Antibody variants against a bacterial DUF4248 domain-containing protein

The target, a bacterial DUF4248 domain-containing protein: MEDEPVFRIRTYRKKELAHLYCPDITERCAIRTLTHWIKLNKELYAALLHTGYTPRARTFVPKQVSIIVRYLDEP

The starting antibody Fv: VH: QVQLVQSGAEVKKPGASVKVSCKASGYSFESNSMHWVRQAPGQGLEWIGYIKTLNGIPYYNQKFKNRVTMTRDTSTSTAYMELSRLRSEDTAVYYCARTEYREEIGRRIIDIWGQGTTLTVSS VL: DIQMTQSPSSLSASVGDRVTITCKASQSLLADGNNWLNWYQQKPGKAPKLLIYAASYLESGVPSRFSGSGSGTDFTLTISPVQAEDFATYYCQQNYSKPYTFGAGTKLELK

A model of the two together, with the target as the first chain:
């Protein structure tokens, strides 16, 4: 029997993490959706910007992933 | 302070549907997921799934996925769970439970539960 | 699905005793440096109450007579000394992978 794998705090490409959050839409739409959710949450966005995040970033480092999960929960 | 208040007991016939509500207070509703867990009489606990209250995206235990719908209303800080095509085996107490972040481990843990909603399914 | 096996199913104790309850997972619950195993207490007619998270972290407001230990597949909840208010049913729960699953429970009764 297959169990769902646990979500791990690690480096993700933005497209990889976006797909985990939004598995039923295109990768482009998933990236746009995740980016929108980040911007919409002012505390999350501020915390990510403090780490050096920009909306054009292609990769989230483990610290950024933990911040995202804190505010958006696990995928 | 943190409180989850659920809707009252329900009696339903097989084949019907039930919708249970869970009103949250004392914390930021959108910042924490809401889980649903049930307990049949004299039995243990069974996880039904959760909804991310920020965006309304649910995750269902596959056992229930064709019969359960979870929603939430951010304007009233209320989560809902609807279970359809009820059977006598669905007789149970249904709990909502929130998660809260624990910095020591970097993950959310179910920490606060509602009082439970008793569902009786009988003909 | 991860199977959680608790033992014993029930036990009797007196106030002042040391009680140990075990929980065994069908696979390792260790990930990201933590064991994803939680302990809950439930009294009749009441909702569960969190005691221990991530195997060994004591929840705020829970008395220090409760402690958790173990790693991988084998976990233990210890109550020492048992108090009158501790007679209840105890559940382990894994949040390692979905679906989250609970042990069948251990009922602690007054001897």

The site combines the target's N-terminal loop, a helical surface bearing W37, R70 and L72, and the acidic tail D73, E74 and P75. The heavy-chain loops mainly face the helices and tail, while the light chain lies along the N-terminal loop. Numbering is sequential along each chain, and antibody residues are marked heavy-chain or light-chain. All structures and binding outcomes here are computed rather than measured.

Trial 1 pairs heavy-chain E103W, at a CDR-H3 salt bridge to target R70, with light-chain K98Y, where the CDR-L3 lysine touches target E4 and hydrogen-bonds to the P75 backbone. The variant ranks lower than the start. It has no reliable pose, so the loss of either polar contact is only a possible cause.

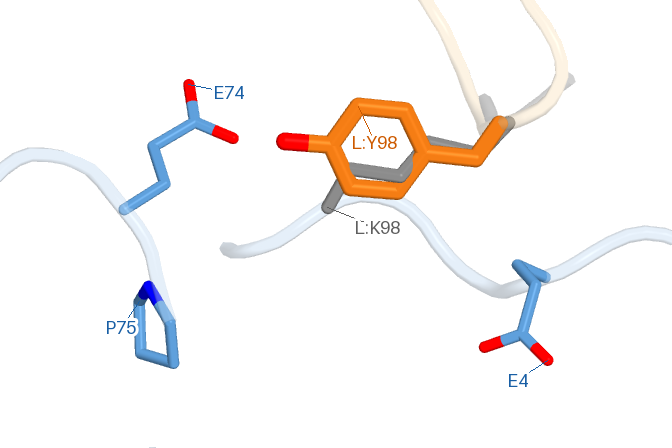
Light-chain K98Y laid onto the earlier pose, with the old side chain gray, the new one orange and target E4, E74 and P75 blue. Only one of the repeated predictions is pictured each time, with dashes for its possible hydrogen bonds; the text counts only contacts that most of the models share.

Trial 2 combines heavy-chain K52Y and Y101D. The CDR-H2 lysine bonds to the target's E74 backbone and touches P75, while the CDR-H3 tyrosine rests against target R70. Predicted binding is reduced. The new contacts are uncertain, but a short carboxylate probably cannot replace the broad face of a ring.

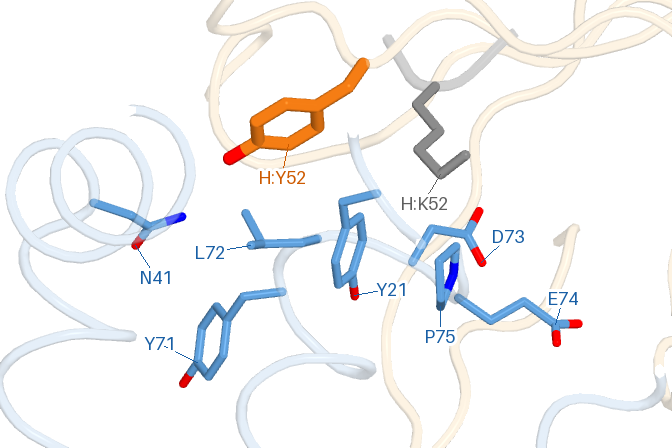
Heavy-chain K52Y near target Y21, L72, D73 and E74.

Trial 3 reverses two CDR-H3 charges with heavy-chain R107D and R108E. The arginines form salt bridges to target E74 and D73 and bond to the F7 and R70 backbones, respectively. The pair is expected to hurt. No dependable complex emerges, plausibly because the new acids repel the acidic tail.

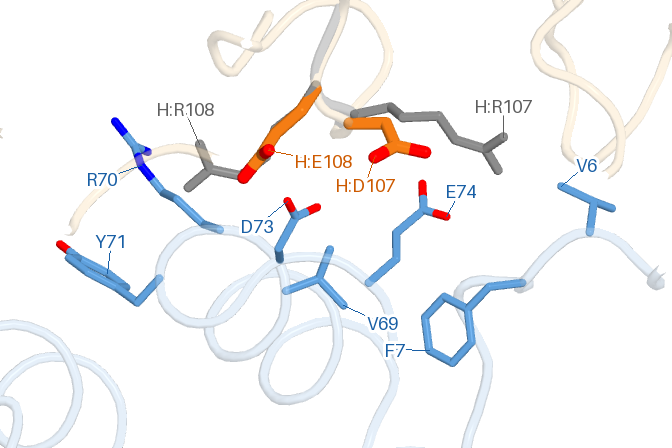
Heavy-chain R107D and R108E laid onto the earlier pose, beside target F7, R70, D73 and E74.

Trial 4 makes heavy-chain R108E alone, replacing the partner of target D73 and the R70 backbone. This also ranks lower. The pose is unresolved, but one acid here is enough to do harm, probably through its closeness to target D73.

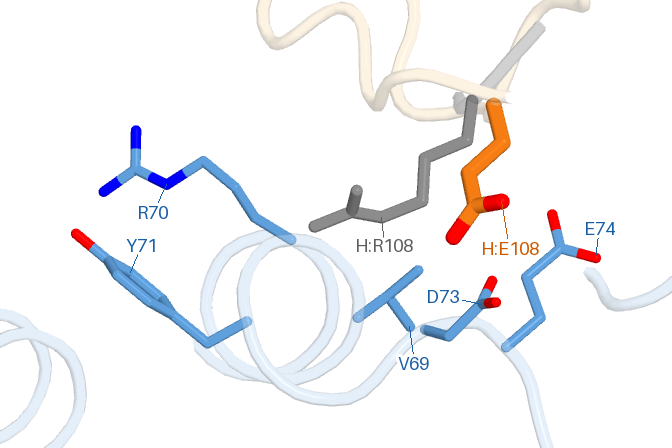
Heavy-chain R108E with target V69, R70 and D73.

In trial 5, heavy-chain N55L changes a CDR-H2 contact with target W37, and heavy-chain Y101D again removes the ring beside target R70. Predicted binding is reduced, with no trustworthy placement. Suspicion falls on the aspartate shared with trial 2, though neither trial isolates it.

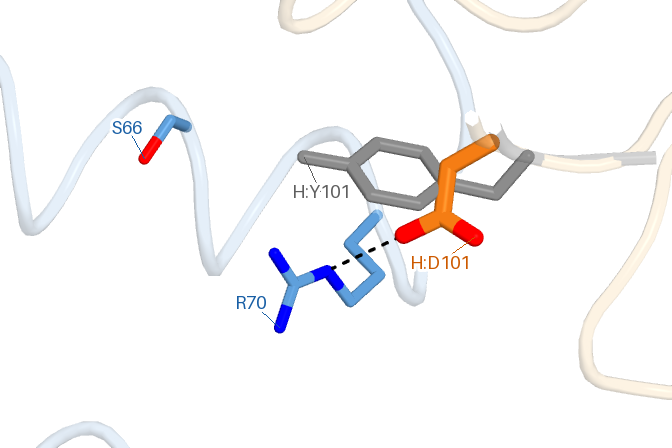
Heavy-chain Y101D beside target S66 and R70.

Trial 6 is heavy-chain S33D, at a CDR-H1 serine that hydrogen-bonds to target D73. The edit is expected to hurt. Its geometry is uncertain, but a charged aspartate cannot donate that bond and would likely repel its partner.

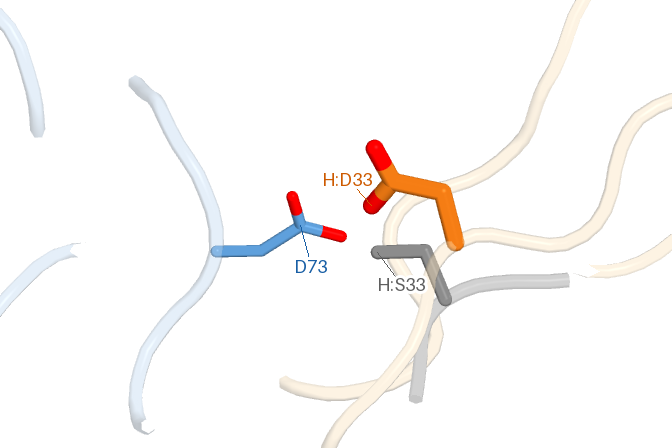
Heavy-chain S33D and target D73.

Trial 7 makes heavy-chain K52F and Y59A in CDR-H2, where the lysine holds the target's E74 backbone and the tyrosine bonds to target E4. Predicted binding is essentially unchanged, and the start remains the current lead. The phenylalanine lies against target Y21, L72 and D73, while the alanine finds no lasting partner. Heavy-chain S33 and N55 gain hydrogen bonds to target D73 and Y21, so gains may roughly offset losses.

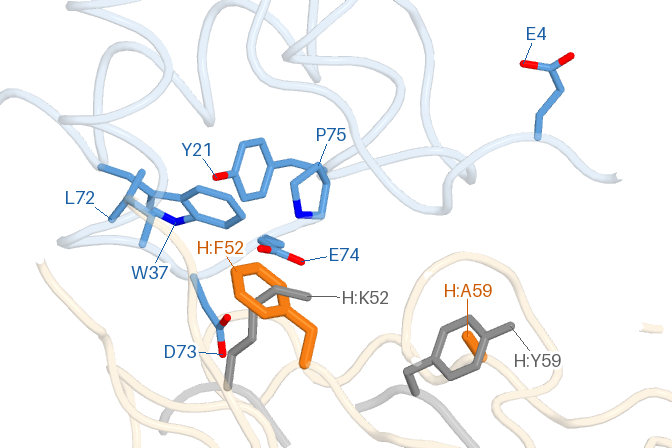
Heavy-chain K52F and Y59A among target E4, Y21, L72, D73 and E74.

Trial 8 introduces light-chain D32N in CDR-L1, where the aspartate sits against target R8. It ranks higher and becomes the current lead. The asparagine keeps that contact and bonds to the target's F7 backbone, while heavy-chain R107 trades its own bond there for contact with target V6. The likely advantage is that an amide can donate hydrogen bonds as well as accept them.

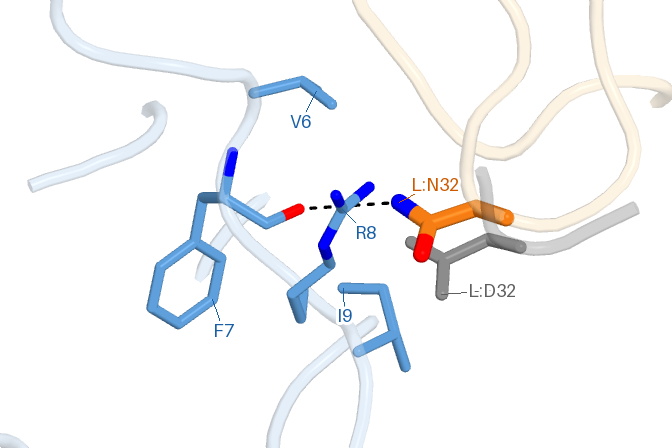
Light-chain D32N along target V6, F7, R8 and I9.

Next door, trial 9 makes light-chain A31N at an alanine that only grazes target V6 and R8. Predicted binding is reduced against the current lead. No clear pose results, and those faint contacts do not explain why.

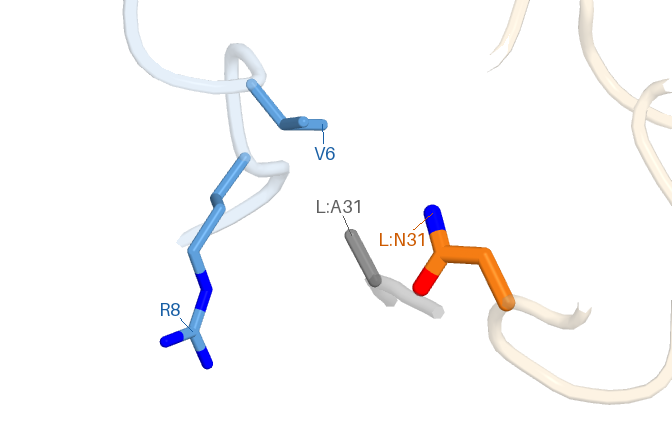
Light-chain A31N near target V6 and R8.

Trial 10 joins heavy-chain S31Y, at a CDR-H1 serine just brushing target Y71, to heavy-chain Y101M, at the ring against target R70. The variant ranks far lower and cannot be placed reliably. Crowding by the new ring, loss of the old one, or both could be responsible.

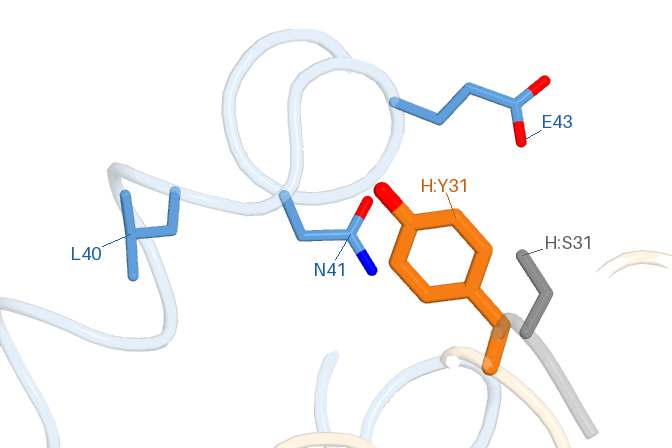
Heavy-chain S31Y with target L40, N41 and E43.

Trial 11 combines heavy-chain L54F, at a CDR-H2 contact with target L72, and light-chain N32D, which removes the amide bonded to the target's F7 backbone. Predicted binding is about the same, and neither edit is kept. The phenylalanine reaches target W37 as well as L72, and the aspartate bonds to the target's I9 backbone. Extra hydrophobic contact may compensate for undoing trial 8, although several other contacts also shift.

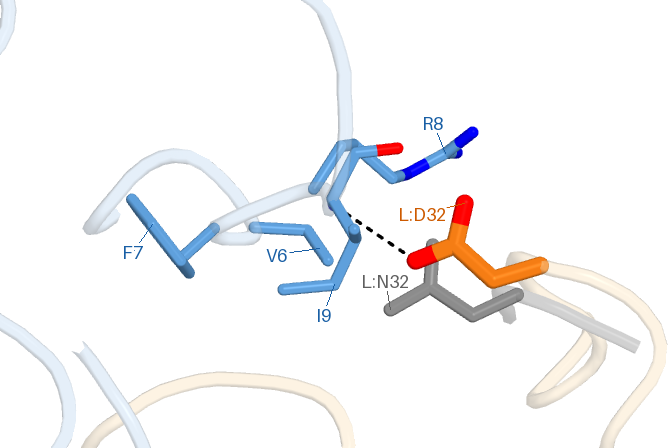
Light-chain N32D along target V6, F7, R8 and I9.

Trial 12 makes heavy-chain K52I and R107K. The original lysine touches target D73 and bonds to the E74 backbone, while the arginine touches target V6 and pairs with the charge of E74. Together the edits are expected to hurt. The pose is uncertain, but isoleucine cannot make that hydrogen bond, and lysine may lack the arginine's reach.

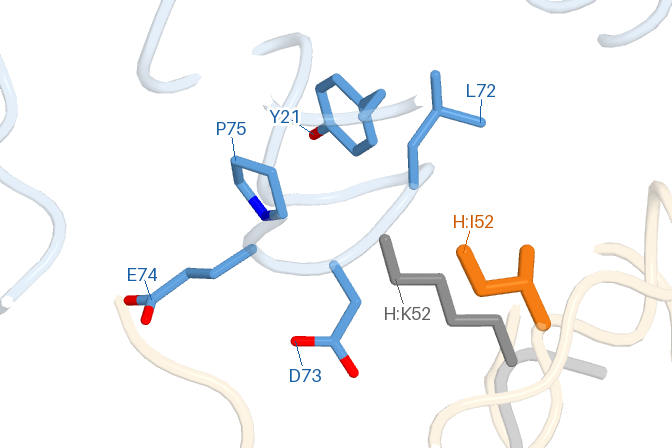
Heavy-chain K52I near target L72, D73 and E74.

In trial 13, heavy-chain S33Y replaces the serine bonded to target D73, and light-chain Y96F alters a CDR-L3 residue lying against target P5 and V6, with a backbone bond to the latter. Predicted binding is sharply reduced, with no credible pose. Bulk beside target D73 is a plausible cause, though the lost light-chain hydroxyl may contribute.

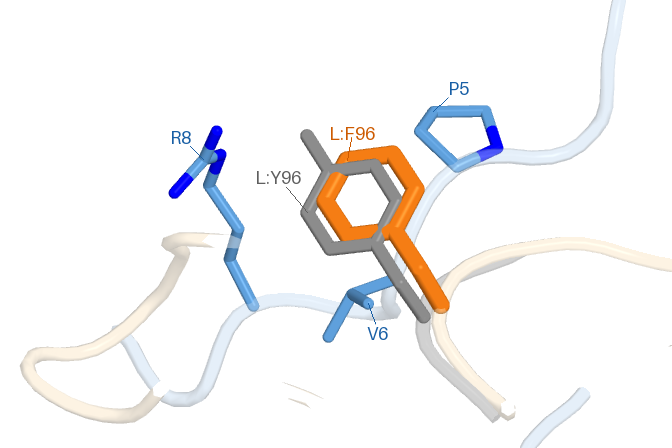
Light-chain Y96F beside target P5, V6 and R8.

Trial 14 changes only that serine partner of target D73, with heavy-chain S33H. It ranks far lower, again without a settled pose. Aspartate, tyrosine and histidine all appear in poorer variants here, which suggests room only for something small and neutral.

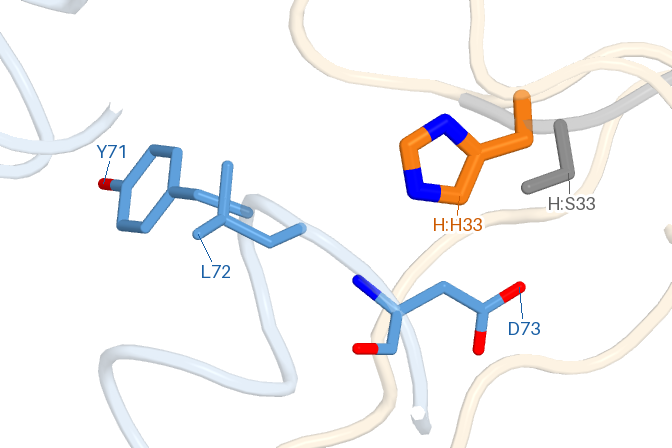
Heavy-chain S33H with target Y71, L72 and D73.

Trial 15 pairs heavy-chain N32G, at a CDR-H1 residue without a consistent target contact, with heavy-chain N55I, against target W37. Predicted binding is greatly improved, and both edits enter the current lead. The glycine bonds backbone to backbone with target Y71, and the isoleucine stays against W37. Heavy-chain E30 now bonds to target N41 and heavy-chain L54 reaches target L40 and N41, though bonds to the target's V6 and V69 backbones are lost. Glycine may let the loop settle closer while isoleucine better suits the indole, but their shares cannot be separated.

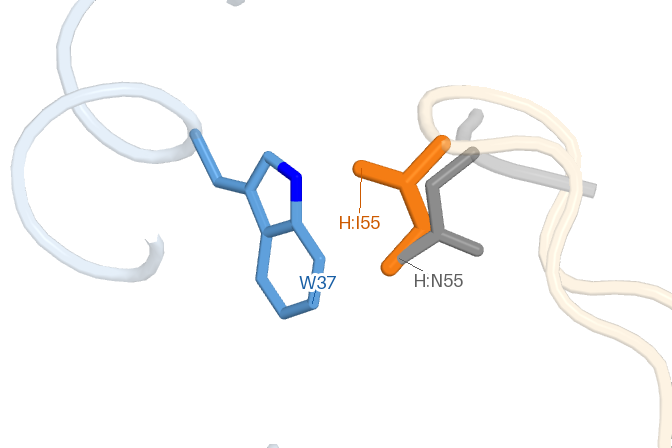
Heavy-chain N55I and target W37.

Trial 16 makes heavy-chain R108F, at the arginine bonded to the target's R70 backbone, and light-chain K98N, at a lysine now only skimming target P75. The variant ranks far lower. The phenylalanine touches target R70 and D73, the asparagine has no stable partner, and the new heavy-chain E30 and G32 bonds disappear. Perhaps a ring unable to hydrogen-bond here also unsettles CDR-H1.

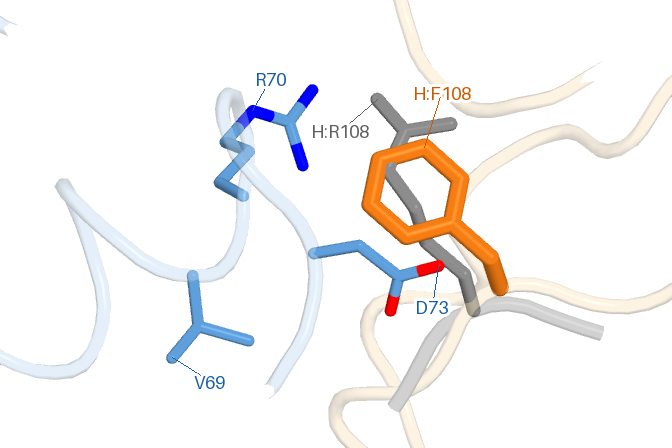
Heavy-chain R108F among target V69, R70 and D73.

Trial 17 combines heavy-chain S31M, where the serine makes glancing contact with target N41 and Y71, and heavy-chain R108N, again at the bond to the target's R70 backbone. The pair ranks higher and is kept. The methionine lies along target R70 and Y71, the asparagine bonds to target D73 and the V69 backbone, and heavy-chain G32 adds a backbone bond to target R70. Either edit could drive the gain, but hydrogen-bond donation seems to matter more than positive charge at heavy-chain 108.

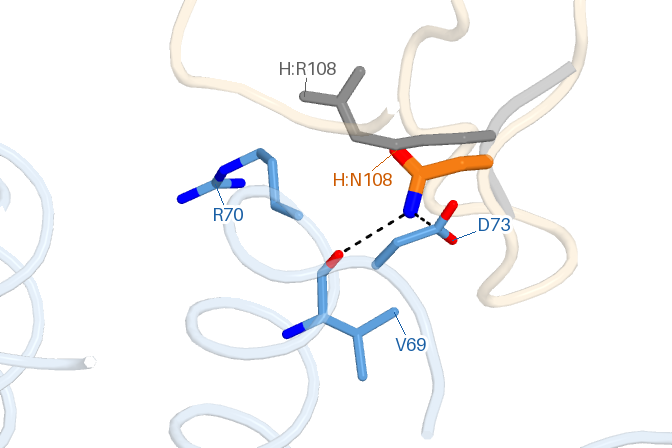
Heavy-chain R108N among target V69, R70 and D73.

The best design overall carries light-chain D32N and heavy-chain S31M, N32G, N55I and R108N. It ranks far higher than the start, with a confidently predicted interface.

Its sequence: VH: QVQLVQSGAEVKKPGASVKVSCKASGYSFEMGSMHWVRQAPGQGLEWIGYIKTLIGIPYYNQKFKNRVTMTRDTSTSTAYMELSRLRSEDTAVYYCARTEYREEIGRNIIDIWGQGTTLTVSS VL: DIQMTQSPSSLSASVGDRVTITCKASQSLLANGNNWLNWYQQKPGKAPKLLIYAASYLESGVPSRFSGSGSGTDFTLTISPVQAEDFATYYCQQNYSKPYTFGAGTKLELK

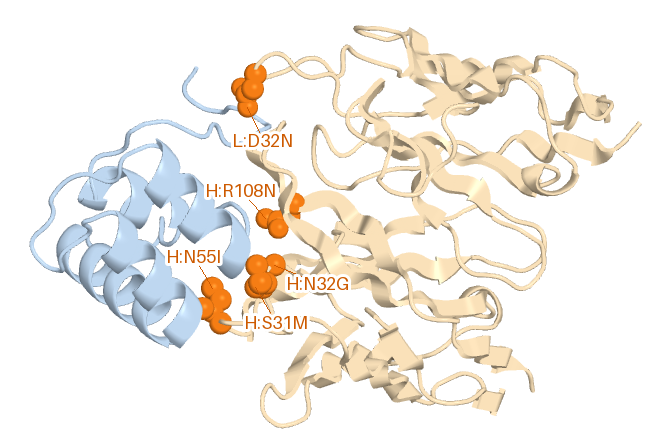
The whole final complex, with the target pale blue, the antibody pale orange and side chains that differ from the start as orange spheres.

The predictions favor a binder that hydrogen-bonds closely to the target from V69 to E74. That means a small hydroxyl at heavy-chain 33 and a donor such as asparagine at heavy-chain 108, both meeting target D73, with heavy-chain K52 and R107 engaging target E74. Heavy-chain M31 and G32 follow the same stretch, although each is supported only as part of a pair.

Around this polar core, the favored design sets the hydrophobic heavy-chain L54, I55 and I57 on the target's W37, L40 and L72 patch, and keeps the heavy-chain Y101 ring against target R70. A neutral amide at light-chain 32 suits the backbone of the target's N-terminal loop. The predictions argue against acids facing the acidic tail, rings at heavy-chain 33, asparagine at light-chain 31 and, less certainly, phenylalanine at heavy-chain 108 or loss of the ring at heavy-chain 101.